# Two Helices Against a Helical Target: A Binder for Exodeoxyribonuclease 7 Small Subunit

The target is the small subunit of exodeoxyribonuclease 7, a bacterial enzyme that degrades single-stranded DNA. The binder is a 91-residue miniprotein.

Target sequence: MSQEPPARPDPATLSYEQARAELVDVVQRLEQGAATLEDSLALWERGEALAARCQEWLDGARDRLARVSPASGGATEAPAPAERDR

Starting binder sequence: SSEEEIALSFARIAVRALARALRREARSGGLNREAISRMLSHVLRLEFEEMSESARRRLRRWIEREFEGDPVREELLRIYDRVEREFEESQ

## The target surface and the starting binder

The site on the target was mostly helical. Leu23, Val24, Val26, Val27 and Leu30 formed a nonpolar stretch, with Trp44 and Gly47 nearby and Cys54 and Leu58 further along. Charged residues, including Arg20, Glu31, Glu48, Asp59 and Arg62, lay among them, and a short loop ran through Gly33, Ala35 and Thr36.

The binder met this surface with two helices. Helix 1 carried Phe10, Ala17 and Arg20; helix 2 carried Asn32, Ile36, Met39, Leu46 and Glu49. All structures and effects described here were computed by a prediction model, and none has been tested by experiment.

## Helix 2, from Leu46 to Met39

The first mutant combined three mutations, E3Q, E25S and L46G, and was expected to reduce affinity. In the parent sequence, Glu3 had no lasting contact and Glu25 only grazed target Leu37, whereas Leu46 sat against target Cys54 and Leu58. The mutant's interface could not be placed reliably. Loss of the leucine side chain may have contributed, but the three mutations were not separated.

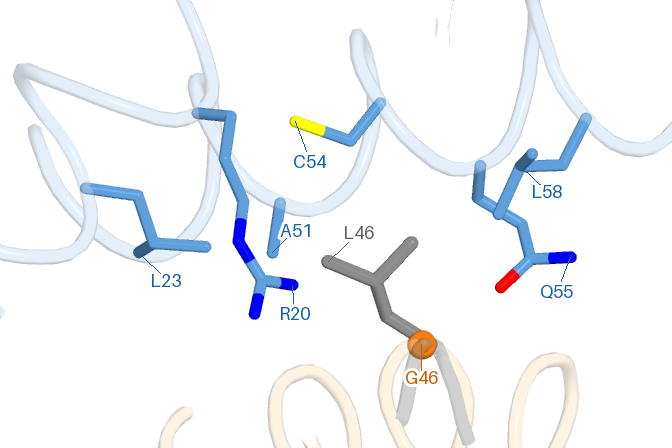
L46G laid onto the parent pose, near target Cys54 and Leu58, with the old side chain gray, the new one orange and the target's residues blue. These views use one predicted model apiece and draw its polar contacts as dashes; the discussion ignores those that don't recur across predictions.

The next mutant carried M39F, which was expected to enhance affinity. Met39 had touched target Leu30, Trp44, Gly47 and Glu48. Phe39 kept all four and added Leu23 and Val26, while the binder's Asn32 gained contact with Trp44. The broad, nonpolar aromatic ring probably suited this greasy surface. M39F entered the parent sequence.

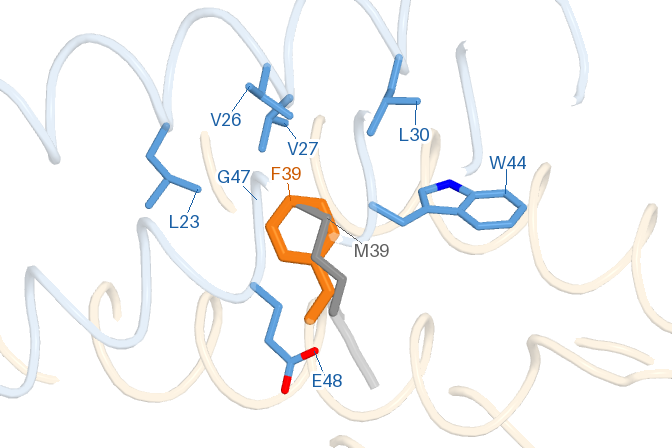
M39F beside target Leu23, Val26, Leu30 and Trp44.

## Helix 1, from Arg20 to Phe10

R20L, on the binder, was expected to reduce affinity greatly. The side chain of the binder's Arg20 had hydrogen-bonded to the backbone of target Glu31. Leucine cannot form that bond, and the model no longer settled on a dependable interface. Loss of the polar, charged group is the likely reason.

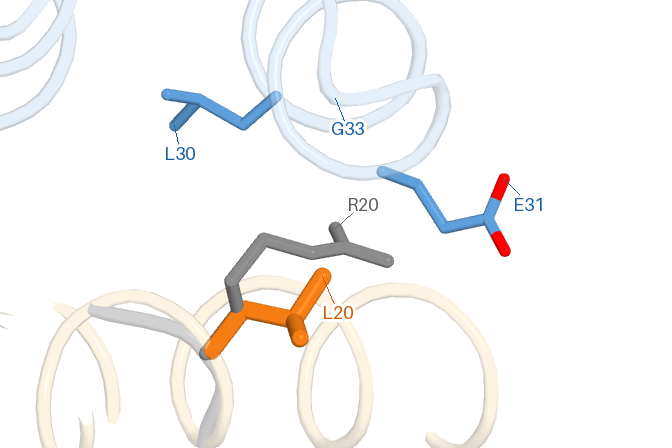
R20L on the binder, laid onto the parent pose, near target Leu30, Glu31 and Gly33.

F10I was expected to reduce affinity. Phe10 had covered target Leu23, Val24 and Val27; Ile10 touched only Val24. New contacts appeared elsewhere, from the binder's Ile13 to target Gln28, Arg16 to Glu31 and Arg20 to Gly33. These probably did not make up for the lost nonpolar contact.

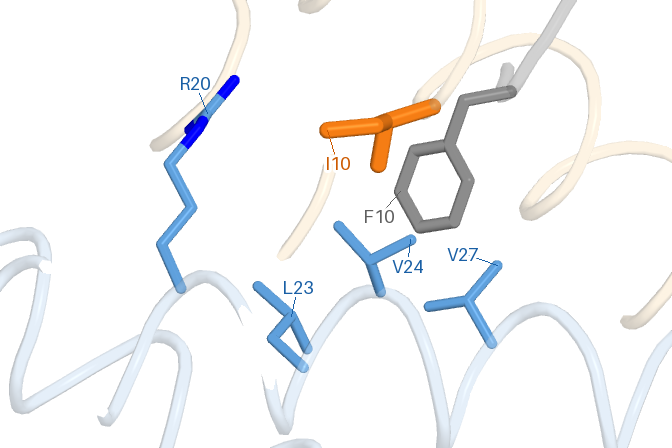
F10I near target Leu23, Val24 and Val27.

## Helix 2 beside Trp44

I36A was expected to enhance affinity greatly. Both the old isoleucine and the new alanine rested against target Trp44. Elsewhere, the binder's Arg20 gained contact with Gly33 and Phe39 lost Val26. The smaller side chain may simply have fitted better beside the tryptophan, though the contacts alone do not prove it. I36A joined M39F in the parent sequence.

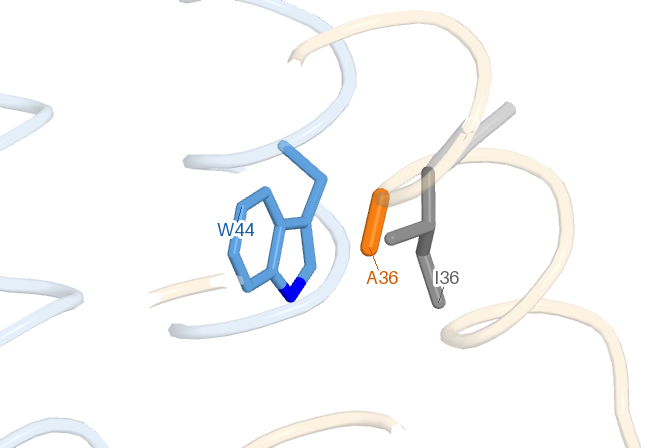
I36A beside target Trp44.

F39D was expected to reduce affinity greatly. Phe39 had been in contact with target Leu23, Val27, Leu30, Trp44 and Gly47. With aspartate there, no reliable interface was predicted. A negative charge was probably a poor partner for so nonpolar a surface.

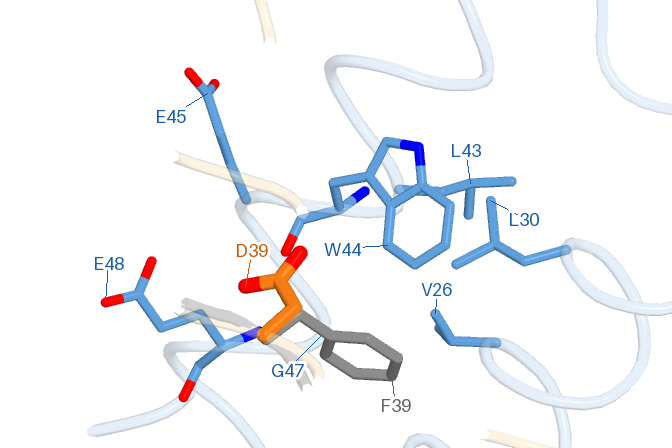
F39D laid onto the parent pose, among target Val26, Leu30, Trp44 and Gly47.

A35R was expected to reduce affinity. Ala35 had only brushed target Leu41, Trp44 and Glu45, while Arg35 made firmer contact with Trp44 and Glu45. At the same time, the binder's Glu49 lost its hydrogen bond to target Gln55 and moved out of reach of Asp59, a residue of like charge. The local contacts do not account for the drop; the lost hydrogen bond may be part of it.

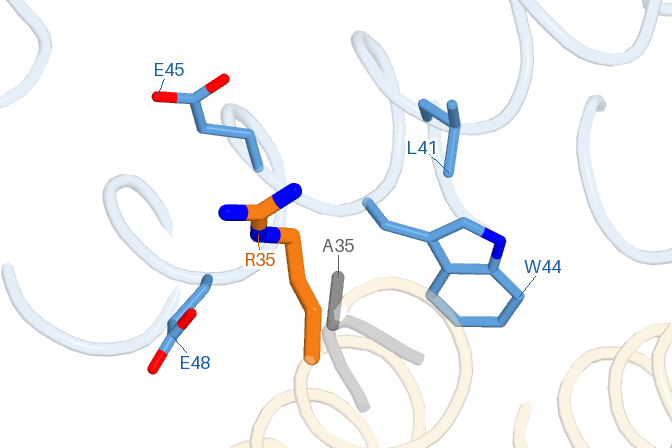
A35R near target Leu41, Trp44 and Glu45.

## The start of helix 2 and the middle of helix 1

N32D was expected to reduce affinity greatly. Asn32 had used its side chain to hydrogen-bond to the backbone of target Leu41, and it also touched Trp44. Asp32 made only loose contact with Leu37, Leu41 and Trp44, and Glu49's hydrogen bond to Gln55 disappeared as well. Exchanging a neutral amide for a negative charge probably cost the bond at Leu41.

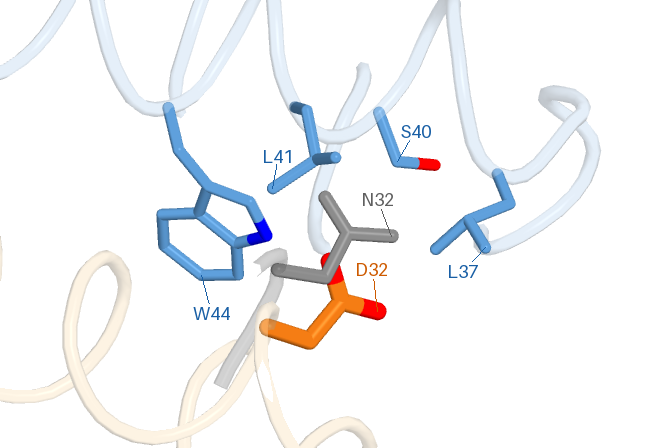
N32D near target Leu37, Leu41 and Trp44.

A17V was expected to reduce affinity greatly. Alanine and valine touched the same target residues, Leu30, Glu31 and Trp44, and the only listed loss was between the binder's Phe10 and target Arg20. The contacts therefore do not explain so large an effect. Valine's extra bulk may have been unwelcome.

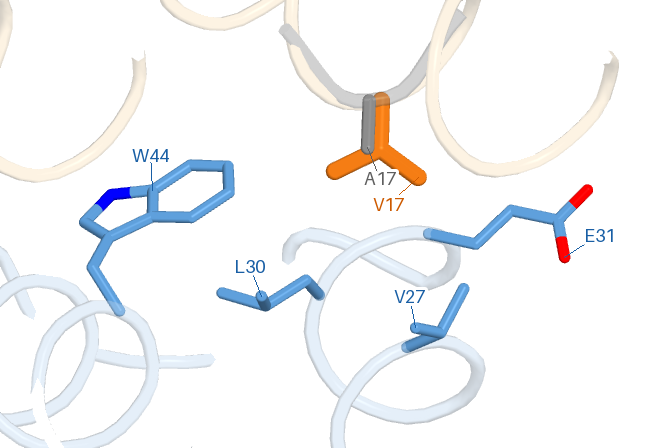
A17V near target Leu30, Glu31 and Trp44, with the old binder laid onto the new pose.

The next mutant joined A17H, A36F and L46Y, and was expected to reduce affinity greatly. In the parent sequence, Ala17 lay against target Leu30, Glu31 and Trp44, Ala36 against Trp44, and Leu46 against Cys54 and Leu58. None of the replacements had a dependable position. All three were larger, so crowding is possible, but the result cannot be assigned to any one of them.

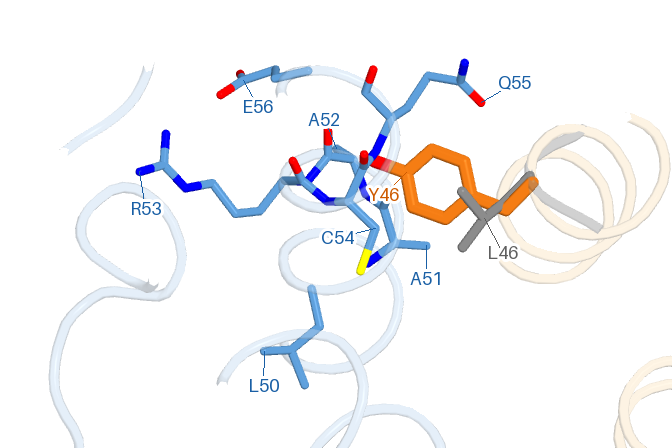
L46Y laid onto the parent pose, near target Ala51, Cys54 and Gln55.

A14F was expected to reduce affinity greatly. Ala14 had made only light contact with target Val27, and the phenylalanine mutant gave no trustworthy interface. A large ring was probably too bulky for this position.

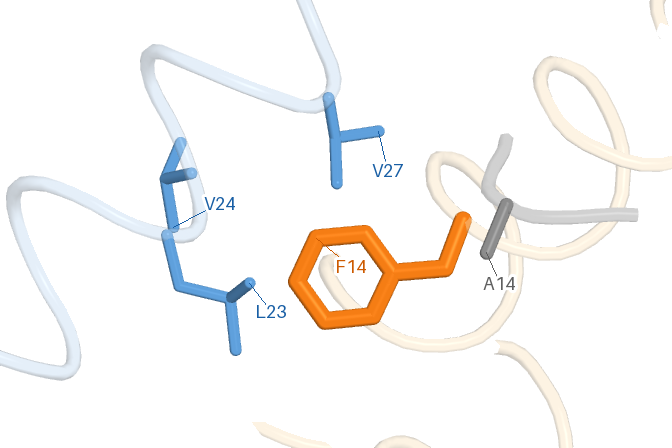
A14F near target Leu23, Val24 and Val27.

## Across the nonpolar surface

L46V was expected to reduce affinity greatly. Leu46 had touched target Cys54 and Leu58; with valine, the interface was no longer predicted reliably. Both side chains are nonpolar, so valine's smaller size is the likelier problem.

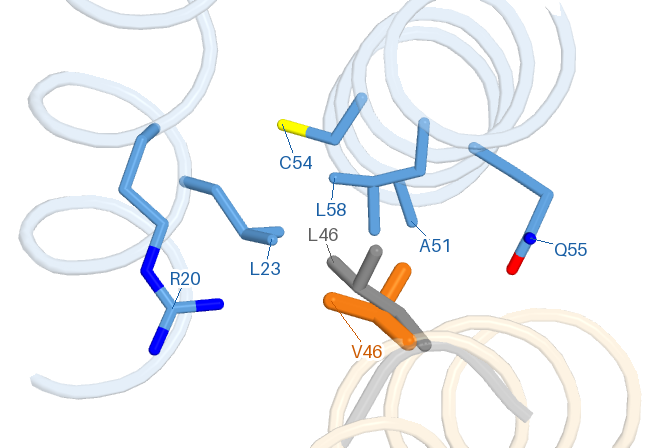
L46V laid onto the parent pose, near target Cys54 and Leu58.

F10L, I13L and A35P were made together, and the mutant was expected to enhance affinity. Leu10 kept target Val24 and Val27 but gave up Arg20 and Leu23. Leu13 kept Glu31 but lost Val27, and Pro35 still only skimmed Leu41 and Trp44. Contacts became fewer, so they do not explain the gain, which belongs to the three mutations as a group. All three entered the parent sequence.

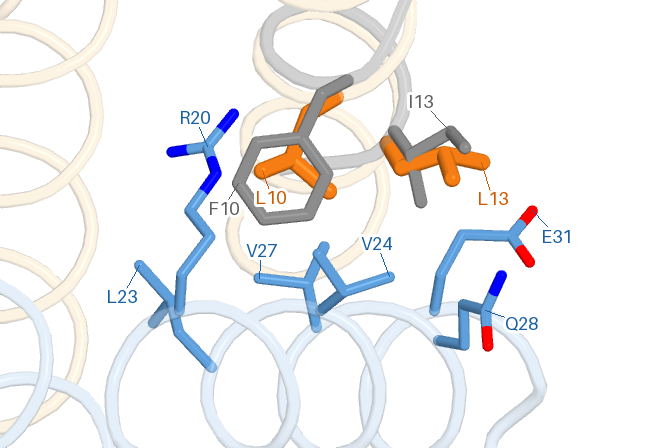
F10L and I13L near target Leu23, Val24, Val27 and Glu31.

A14L, F39Y and H42R were also made together, and this mutant was expected to reduce affinity greatly. Ala14 had lightly touched target Val27, Phe39 had covered Val26, Val27, Leu30, Trp44 and Gly47, and His42 had met Glu48 and Ala52. None of the new side chains was placed with confidence. Added bulk or polarity may have disturbed the surface, but this mutant cannot show which mutation mattered.

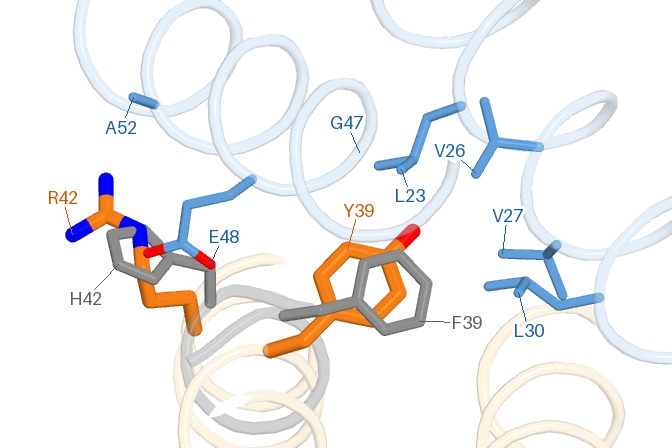
F39Y and H42R near target Val27, Leu30, Glu48 and Ala52.

## Helix 2, from Ala36 to Glu49

A36T was expected to reduce affinity. Threonine still touched target Trp44, as alanine had, so the contacts leave the loss unexplained. Its greater size and polarity may have suited the site less well.

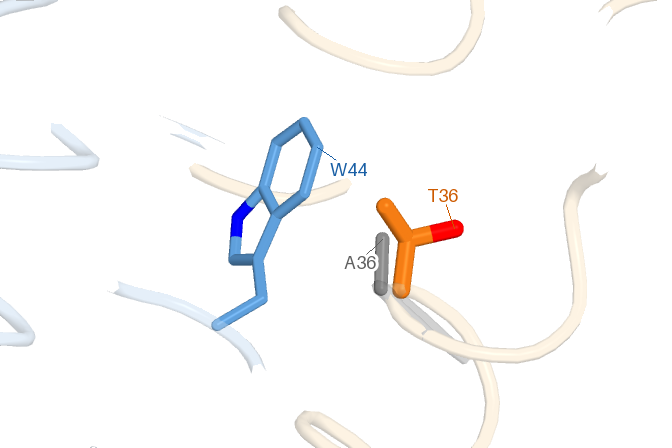
A36T beside target Trp44.

E49W was expected to reduce affinity. Glu49 had formed a salt bridge with target Arg62 and a hydrogen bond with Gln55, despite lying near the like-charged Asp59. Trp49 still touched Leu58 and Arg62 but made neither polar interaction, and the binder's Leu46 lost Gln55. Losing the negative charge was probably the main cost.

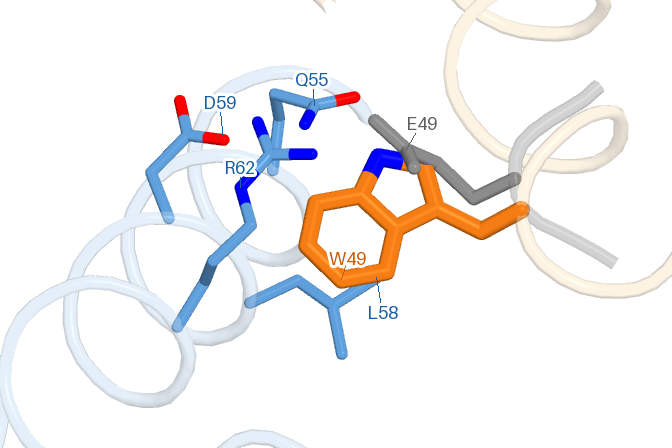
E49W near target Gln55, Leu58, Asp59 and Arg62.

F39Y, now made alone, was expected to reduce affinity greatly. Tyr39 kept target Leu30, Trp44 and Gly47 but lost Val26 and Val27, although the binder's Leu13 gained Val27. The added hydroxyl was probably ill suited to this nonpolar surface. This mutation was therefore damaging by itself in the model, while A14L and H42R remained unseparated.

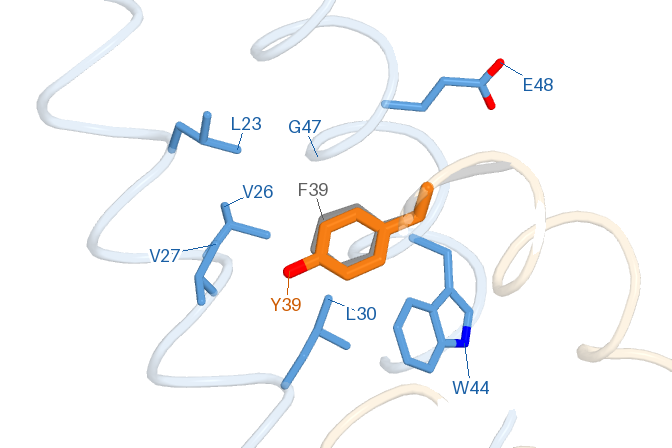
F39Y near target Val26, Val27, Leu30 and Trp44.

## The completed binder

The best design was the parent sequence carrying F10L, I13L, A35P, I36A and M39F. It was expected to enhance affinity greatly over the starting binder.

Final binder sequence: SSEEEIALSLARLAVRALARALRREARSGGLNREPASRFLSHVLRLEFEEMSESARRRLRRWIEREFEGDPVREELLRIYDRVEREFEESQ

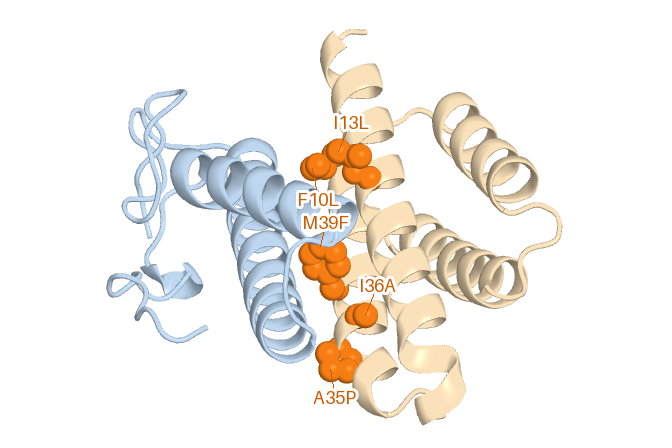
The whole final complex, with the target pale blue, the binder pale orange and the changed side chains as orange spheres.

## What this target wants from a binder

The predictions favored a nonpolar aromatic at binder position 39, facing target Leu30, Trp44 and Gly47. Phenylalanine was preferred to methionine, while tyrosine and aspartate were strongly disfavored. Position 46 favored leucine over the shorter valine; glycine and tyrosine appeared only in unfavorable groups.

Small residues suited the tighter positions. Alanine was preferred at 36 to isoleucine or threonine, at 17 to valine, and at 14 to phenylalanine. At position 10, phenylalanine was preferred to isoleucine, and leucine was accepted alongside I13L and A35P, whose separate effects are unknown. Arginine at 35 was disfavored.

Polar side chains mattered where they had definite partners: arginine at 20 for the backbone of target Glu31, asparagine at 32 for the backbone of Leu41, and glutamate at 49 for Gln55 and Arg62. Two further salt bridges, from the binder's Arg38 to target Glu48 and from its Glu47 to target Arg20, were present in the final model but never tested by mutation. The predictions therefore favor keeping the polar partners, filling the nonpolar surface with Phe39 and Leu46, and avoiding bulk at the alanine positions and charge at position 39.